The binder covers a patch of β-strands and neighbouring loops on a putative capsid protein from unclassified viruses. One strand offers an exposed edge of backbone, and the loops beside it mix hydrophobic and polar side chains. Every structure and outcome here is a computed prediction, and none comes from a binding experiment.

The target sequence, possibly one domain of the full protein, is: MPRYYKYKRYYRRMYPKKRWASNIFTENNIVTVLASQKDAFASTTICANSPQTDVPTPVIVKFGRCKVKGDVRTDLDNGNNFVSATMYLAYVPEGYPIADLPKLHPEYIIGWTQISLDSGNTFSFSSPLKRNLNSGDKIMMLFYVSATNTAQYVRAFNFYYTVQYWTTSA

The starting design, a 65-residue minibinder, is: GFEVREFRVNGRRFSLVLMGALTEEDIRYLERRIERIEREDPDDPEAREAMQVLRDFIELGKRRQ

Backbone model:
């Protein structure tokens, strides 16, 4: 009995753990709500697996944990009509339109947060959800800004944030 | 739908959405943005592209009237 109760631990030590690469960047995205509008939309690519058309076995990129931290500031003195921002972390298959993605494909949302703004508001959220990125697939951050009313002047909202995420070859 | 335009200048990303006709206030804001970019970064190829994106966006908005 003593010999075979130990081999499971021994097998786990024979093979090295899969190595995850950490990636981090800071972005400054100014989202503009025009004078006659209440709403605006923006997007940023977090991670992309470039299209692989000439390979017999395309590489799959595994997207793992992701962290986002930042704030939203108005670029104009008259930003007090800004009510909310909803931010999505989304899986976007190659060629899919992104404008209504959360409504049409809620299963592609791997993380989200919503903030209500007066001024200088901060946000922090993370996603533990993993996704395999096939050739041409992306992970994107989607920004939806909504104000209570039109302002008769242009409003600019400066999203300043840092993204950290982990990837590995699948 | 709507038209989205994006550009980058001085390490900042700008996002614009056209949902209807541009007002005079919108046009003034966009023109002031062009003037600021030209004044601050006149020889930067990224800045020249940003100004062209803004000019094209203004023309697109004018045609919707």
């Amino acid at each position: 009995m003593p010999r075979y109760y130990k081999y499971k631990r021994y097998y786990r030590r024979m093979y090295p753990k899969k190595r995850w690469a950490s990636n981090i960047f800071t972005e400054n995205n100014i989202v503009t709500v025009l004078a006659s509008q209440k709403d605006a939309f923006a997007s940023t690519t977090i991670c992309a697996n470039s299209p692989q058309t000439d390979v017999p076995t395309p590489v799959i990129v595994k997207f793992g944990r992701c962290k986002v931290k930042g704030d939203v500031r108005t670029d104009l003195d008259n930003g007090n009509n800004f009510v909310s921002a909803t931010m999505y972390l989304a899986y976007v298959p190659e060629g899919y339109p992104i404008a209504d993605l959360p409504k049409l494909h809620p299963e592609y949302i791997i993380g989200w947060t919503q903030i209500s703004l007066d001024s200088g508001n901060t946000f922090s959220f993370s996603s533990p959800l993993k996704r395999n990125l096939n050739s041409g697939d992306k992970i994107m951050m989607l920004f939806y800004v909504s104000a209570t009313n039109t302002a008769q002047y242009v409003r600019a909202f400066n999203f300043y944030y840092t993204v950290q995420y982990w990837t590995t070859s699948a | 739908g709507f038209e989205v335009r994006e550009f980058r200048v001085n390490g900042r990303r700008f996002s614009l959405v056209l949902m209807g006709a541009l007002t005079e206030e919108d046009i003034r804001y966009l023109e002031r943005r062009i003037e600021r970019i030209e004044r601050e970064d006149p020889d930067d190829p990224e800045a020249r592209e940003a100004m062209q994106v803004l000019r094209d966006f203004i023309e697109l908005g004018k045609r919707r009237q």

The binder's second strand runs along the target's Asn28 to Thr32, and its first helix lies by the loop holding the target's Leu34 and Ala35. Each design is made from, and compared with, the best so far, called the parent.

## Design 1: D26E

Q: What does D26E, which lengthens an acidic side chain in the binder's first helix, do?

A: It is predicted to weaken binding, so the starting design remains the parent. Asp26 rests against the target's Leu34 and hydrogen-bonds to the backbone of Ala35. With Glu26, the complex can no longer be modelled with confidence. The charge is unchanged, so the extra methylene probably carries the carboxylate past its partner.

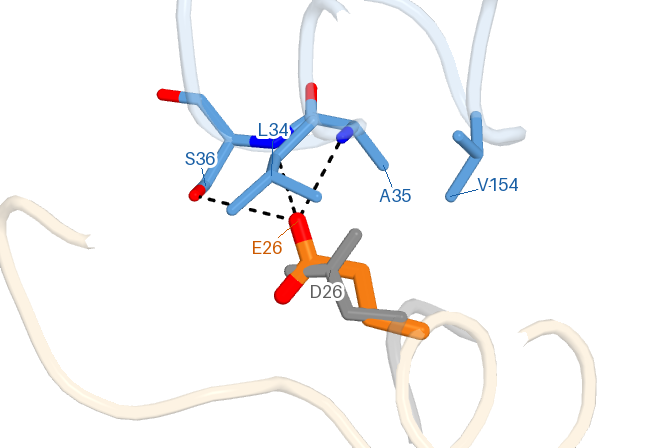
D26E is shown near the target's Leu34, Ala35 and Ser36, with the old side chain gray, the new one orange and target residues blue. Each close-up shows one of several predicted models, with close polar atoms joined by dashes; the text follows the consensus of the predictions, so the two can differ.

## Design 2: F2A+T23N

Q: How does the binder fare with F2A+T23N, both in loops?

A: It scores above the parent and takes its place. Phe2 leans on the target's Ala99, whereas the small Ala2 meets Phe41. Asn23, like Thr23, only grazes the target's Ala35 and Ser36. Elsewhere, the binder's Val17 and Met19 gain backbone hydrogen bonds to the target's Gln37. Removing the ring may let the binder settle closer, but neither mutation is tried alone.

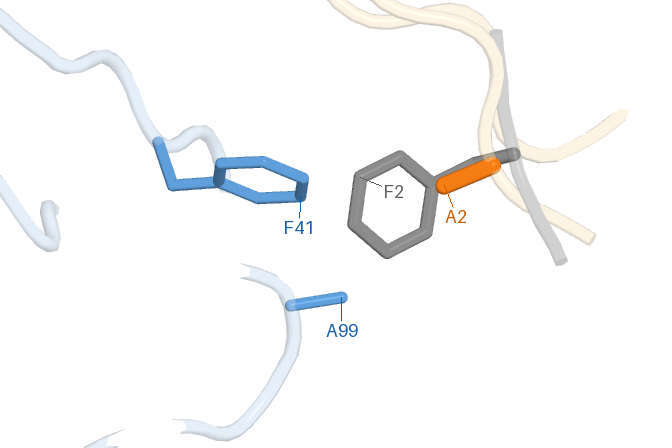
F2A is shown with the target's Phe41 and Ala99.

## Design 3: M19H+D26Y

Q: What follows from M19H+D26Y, which puts rings in a loop and the first helix?

A: The design scores far below the parent and is dropped. In the parent, Met19 lies against the target's Gln37 and Asp39, while Asp26 hydrogen-bonds to the Ala35 backbone and to Ser36. The variant has no reliable placement on the target. A bulky tyrosine is unlikely to reproduce aspartate's short-range bonds, though the histidine may contribute too.

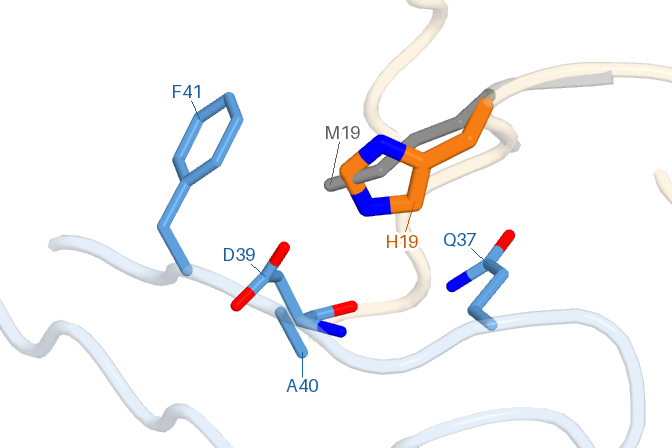
M19H, with the variant laid onto the parent's pose, is shown by the target's Gln37, Asp39, Ala40 and Phe41.

## Design 4: R12Q+S15M

Q: What happens with R12Q+S15M, both in the second strand?

A: Predicted binding weakens, and the parent stays. Gln12 touches the target's Asn28 and Ile30, as Arg12 does. Met15 keeps the backbone pairing with the target's Ile30 and Thr32 and reaches Ser43, but loses serine's hydrogen bond to Asn29. That missing hydroxyl is a plausible cause, although position 12 also loses its charge.

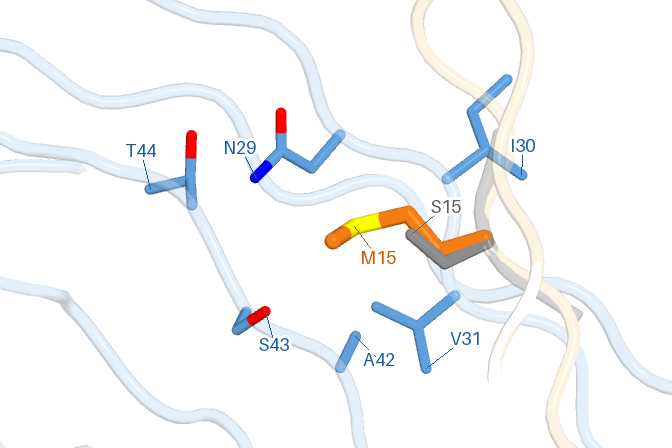
S15M is shown among the target's Asn29, Ile30, Ala42 and Ser43.

## Design 5: V17T

Q: What comes of V17T, which swaps a methyl for a hydroxyl in the second strand?

A: This mutation is predicted to strengthen binding and is carried forward. Val17 sits against the target's Phe41. Thr17 instead touches Ala40 and hydrogen-bonds to the Phe41 backbone, while keeping its own backbone bond to Gln37. Threonine has valine's branched, strand-friendly shape, so it likely adds a polar bond with little disturbance. The gain comes even though the binder's Arg13 loses a hydrogen bond to the target's Thr44.

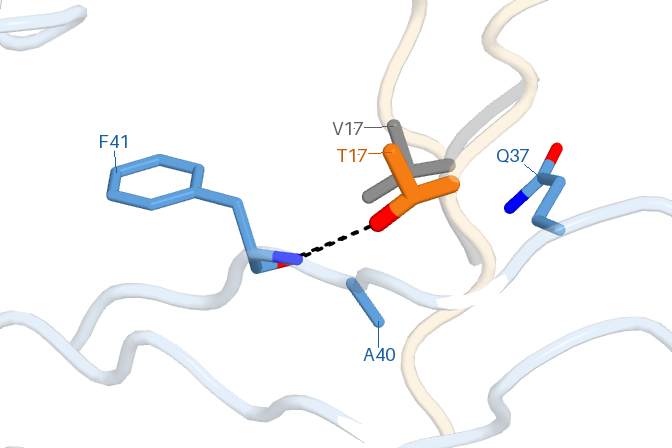
V17T is shown with the target's Gln37, Ala40 and Phe41.

## Design 6: E25D+F57V

Q: Where does E25D+F57V, which shrinks a side chain in each helix, leave the binder?

A: It lands far below the parent. Glu25 touches the target's Ala35 and Tyr153, while Asp25 meets Gln152 instead. Phe57 covers the target's Leu34, but Val57 makes no lasting contact. The binder's Arg13 regains its bond to the target's Thr44, which does not rescue the design. Uncovering a hydrophobic leucine could be costly, but the two mutations cannot be separated.

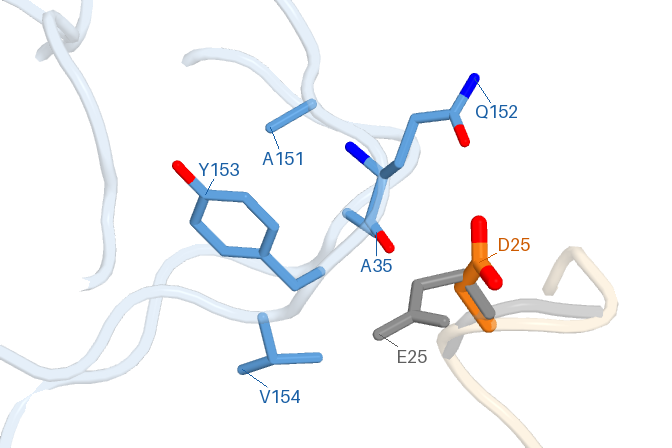
E25D is shown near the target's Ala35, Gln152 and Tyr153.

## Design 7: E25P

Q: What is the effect of E25P, near the start of the first helix?

A: The design scores below the parent, so Glu25 stays. Pro25 trades glutamate's contacts with the target's Ala35 and Tyr153 for one with Gln152. Proline is short and constrains the backbone, so it may reach less of the target or subtly reposition the helix that carries Asp26.

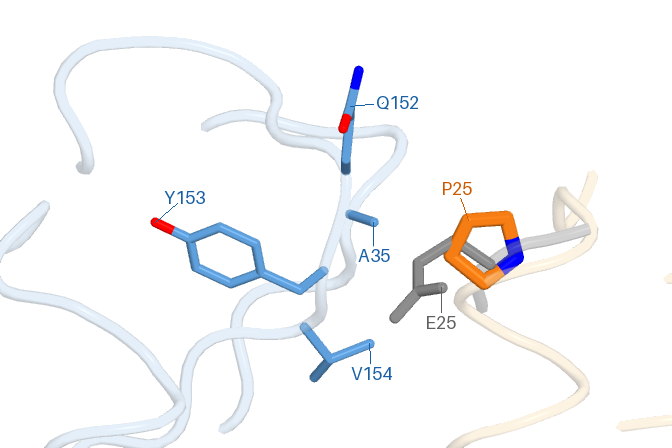
E25P is shown near the target's Ala35, Gln152 and Tyr153.

## Design 8: R13K+F14Y

Q: How does R13K+F14Y, a pair of conservative swaps in the second strand, compare?

A: It scores above the parent and becomes the new one. Lys13 keeps arginine's backbone pairing with the target's Asn28 and Ile30, its contact with Asn29 and its hydrogen bond to the Ser43 backbone, but lacks the salt bridge to Glu27. Tyr14 rests on the target's Ile30, just as Phe14 does. These contacts do not explain the gain, and neither mutation can take sole credit.

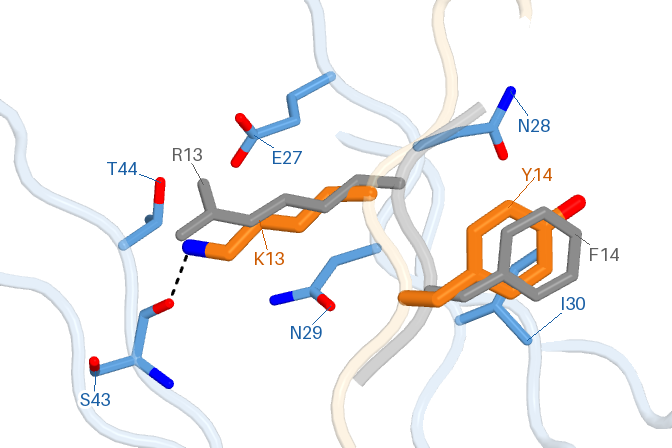
R13K+F14Y is shown with the target's Glu27, Asn28, Asn29, Ile30 and Ser43.

## Design 9: Y29E

Q: What does Y29E, an acid in place of a ring in the first helix, bring?

A: Predicted binding is about the same, and the parent is kept. Glu29 touches the target's Val154, as Tyr29 does, and the binder's Arg33 gains a hydrogen bond to the target's Thr32. Either the ring is dispensable or the new bond offsets its loss.

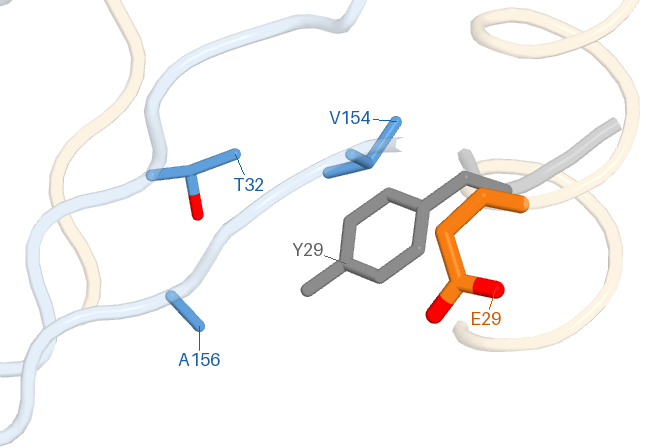
Y29E is shown with the target's Thr32, Val154 and Ala156.

## Design 10: A2M+K13R

Q: What happens when A2M+K13R enlarges position 2 and restores arginine at 13?

A: The design scores level with the parent and is not adopted. Ala2 has no persistent contact in this parent, while Met2 reaches the target's Phe41 and Ala99. Arg13 keeps lysine's interactions, touches the target's Glu27 and hydrogen-bonds to Thr44. The added contacts bring no net gain, though the mutations could be cancelling each other.

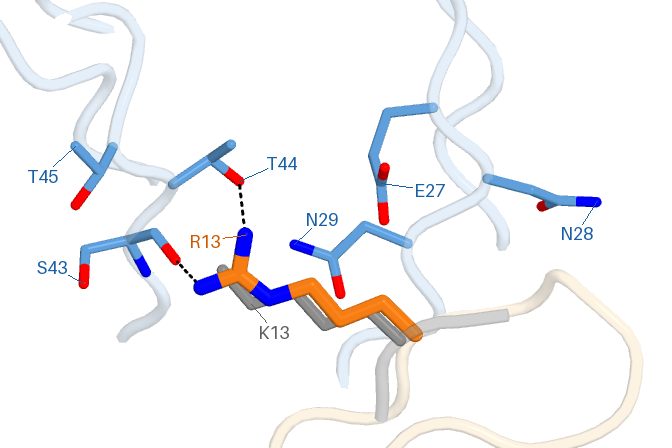
K13R is shown with the target's Glu27, Asn29, Ser43 and Thr44.

## Design 11: K13N

Q: How does K13N, a shorter and neutral side chain in the second strand, turn out?

A: It is predicted to weaken binding and is set aside. Asn13 hydrogen-bonds to the target's Glu27 and Asn28 and stays paired with Ile30. It gives up lysine's contact with the target's Asn29 and the bond to the Ser43 backbone. Lysine and arginine both span that distance, which suggests that length, and perhaps positive charge, matters here.

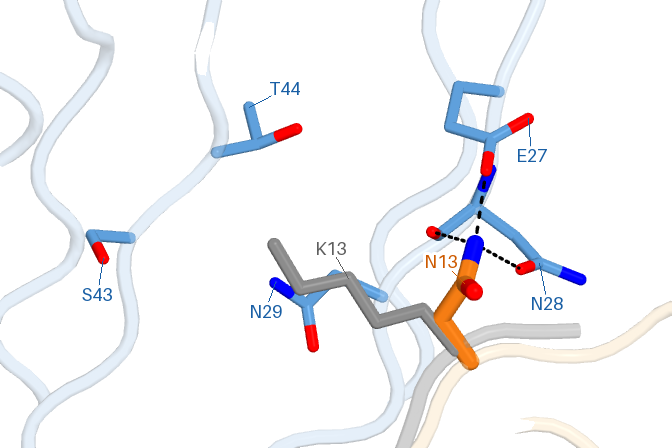
K13N is shown with the target's Glu27, Asn28, Asn29 and Ser43.

## Design 12: K13R+K62R

Q: What results from K13R+K62R, in the second strand and second helix?

A: The pair scores below the parent, which is retained. Arg13 again preserves lysine's interactions and adds a hydrogen bond to the target's Thr44. Neither side chain at position 62 holds a contact with the target. Nothing in the contacts accounts for the drop, but both designs that restore Arg13 give no reason to prefer it.

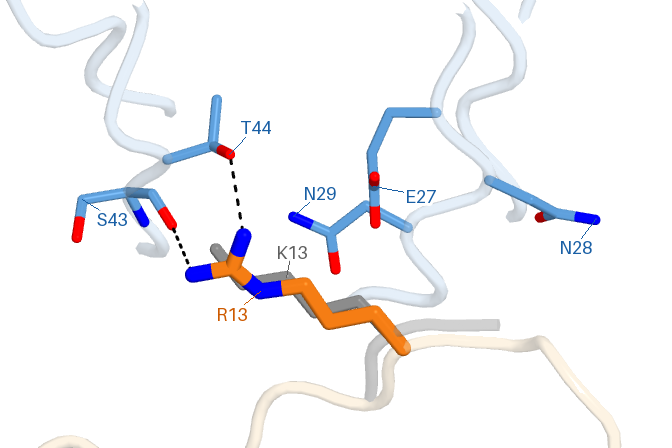
K13R is shown with the target's Asn28, Asn29, Ser43 and Thr44.

## Design 13: D26L

Q: What does D26L, a hydrophobic side chain of similar shape in the first helix, do?

A: It scores far below the parent, and Asp26 stays. Leu26 still touches the target's Leu34 and Ala35, but cannot hydrogen-bond to the Ala35 backbone or Ser36. The binder's Met19 also loses the target's Asp39, and Glu25 loses Ala35 and Tyr153. Together with the glutamate and tyrosine variants, this suggests that a short, polar side chain anchors the helix to the target's loop.

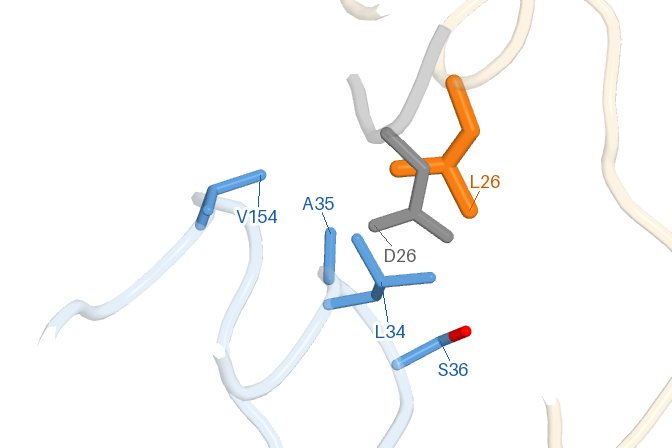
D26L is shown with the target's Leu34, Ala35 and Ser36.

## Design 14: L18N+N23A

Q: How does the binder fare with L18N+N23A, in the second strand and the following loop?

A: Predicted binding weakens sharply, so the parent stands. Leu18 only brushes the target's Gln37, and Asn23 only brushes Ala35 and Ser36, yet the variant's position on the target becomes uncertain. Such light contacts hardly explain the loss. Leu18 may support the binder's core, or Asn23 may shape its loop.

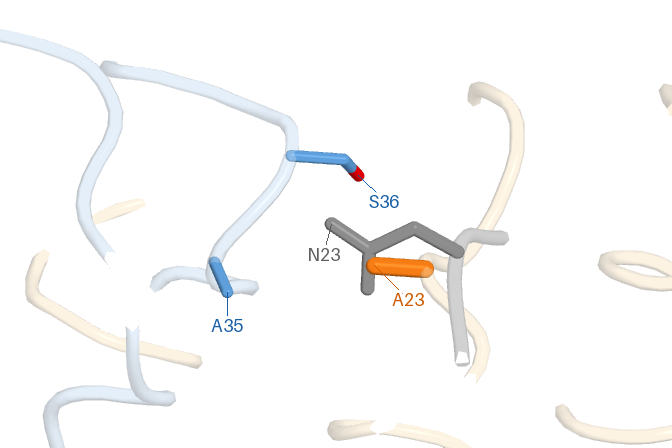
N23A, with the variant laid onto the parent's pose, is shown by the target's Ala35 and Ser36.

## Design 15: L22Q+E25Y

Q: What comes of L22Q+E25Y, around the start of the first helix?

A: It scores about the same as the parent and is not carried forward. Position 22 shifts its faint contact from the target's Leu34 to Ser36, and Tyr25 meets Gln152 instead of Ala35 and Tyr153. The binder's Ser15 gains a backbone hydrogen bond to the target's Thr32, which Tyr29 now touches too. Aspartate and proline at 25 also move to Gln152, so that shift alone seems not to decide the outcome.

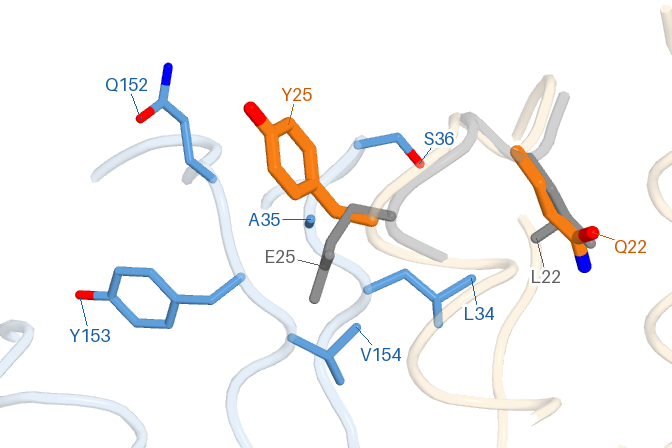
L22Q+E25Y is shown near the target's Leu34, Ala35, Ser36, Gln152 and Tyr153.

## Design 16: A21R

Q: What is the effect of A21R, a long, charged side chain in the loop before the first helix?

A: Predicted binding is essentially unchanged, and the parent remains. Alanine and arginine alike only skim the target's Ser36. The longer side chain probably points into solvent.

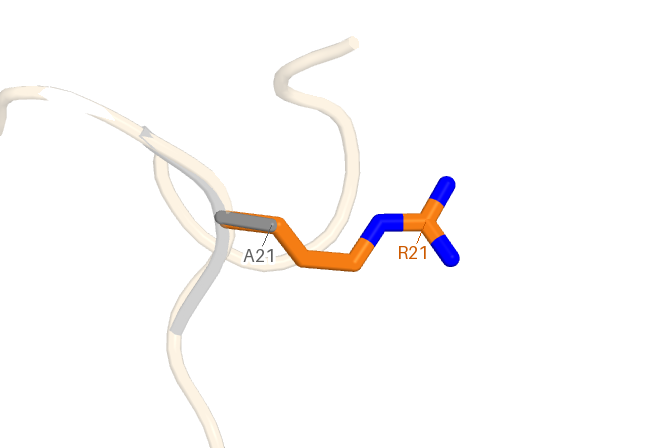
A21R is shown with no target residue close enough to be drawn.

## Design 17: R12Y+S15M

Q: What follows from R12Y+S15M in the second strand?

A: This design scores below the parent and is dropped. Tyr12 keeps the contacts with the target's Asn28 and Ile30. Met15 reaches the target's Phe143 but again lacks the hydrogen bond to Asn29. The binder's Lys13 shifts to the target's Thr44, losing Asn29 and the Ser43 backbone. Methionine may crowd this spot, but both Met15 designs also remove Arg12, so the cause stays open.

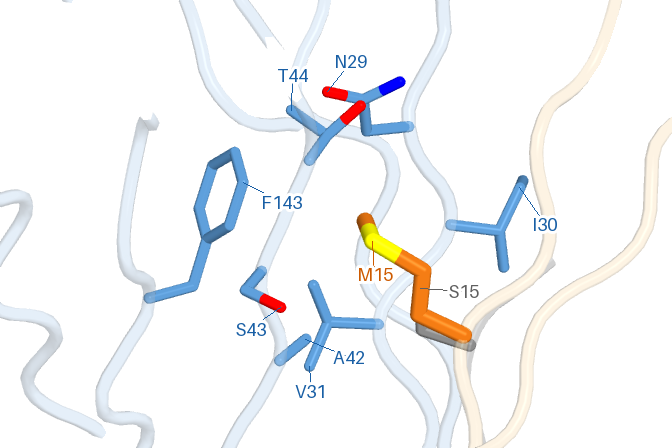
S15M is shown among the target's Asn29, Ala42, Ser43 and Phe143.

## The best design

Design 8 is the best overall, carrying F2A+R13K+F14Y+V17T+T23N. It scores far above the starting design, and its interface is predicted with confidence.

Its sequence is: GAEVREFRVNGRKYSLTLMGALNEEDIRYLERRIERIEREDPDDPEAREAMQVLRDFIELGKRRQ

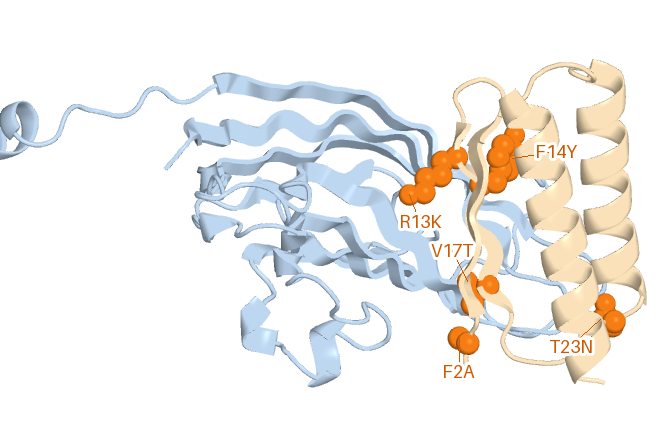
The final complex has the target in pale blue, the binder in pale orange and the side chains that differ from the start as orange spheres.

## What this target wants

The predictions favor a binder strand that pairs its backbone with the target's Asn28, Ile30 and Thr32, through positions 13 and 15. Along that strand, they favor a long, basic side chain at 13 that reaches the target's Ser43, and threonine at 17 to bond with the Phe41 backbone. Serine at 15, bonded to the target's Asn29, looks preferable to methionine, though that swap is never isolated.

At the target's loop, the clearest predicted preference is for the binder's Asp26, which bonds to Ala35 and Ser36. The best design also keeps Phe57 over the target's Leu34, Tyr14 on Ile30, Met19 against Gln37 and Asp39, and Arg8 in a salt bridge with Glu27, although none is tested alone.

Binder positions 21 and 29 appear tolerant. The predictions argue against a longer or hydrophobic residue at 26, asparagine at 13 and proline at 25, and they urge caution in changing Leu18, Asn23 or Phe57. Overall, they favor well-placed hydrogen bonds to the target's backbone over side chains that merely touch more of its surface.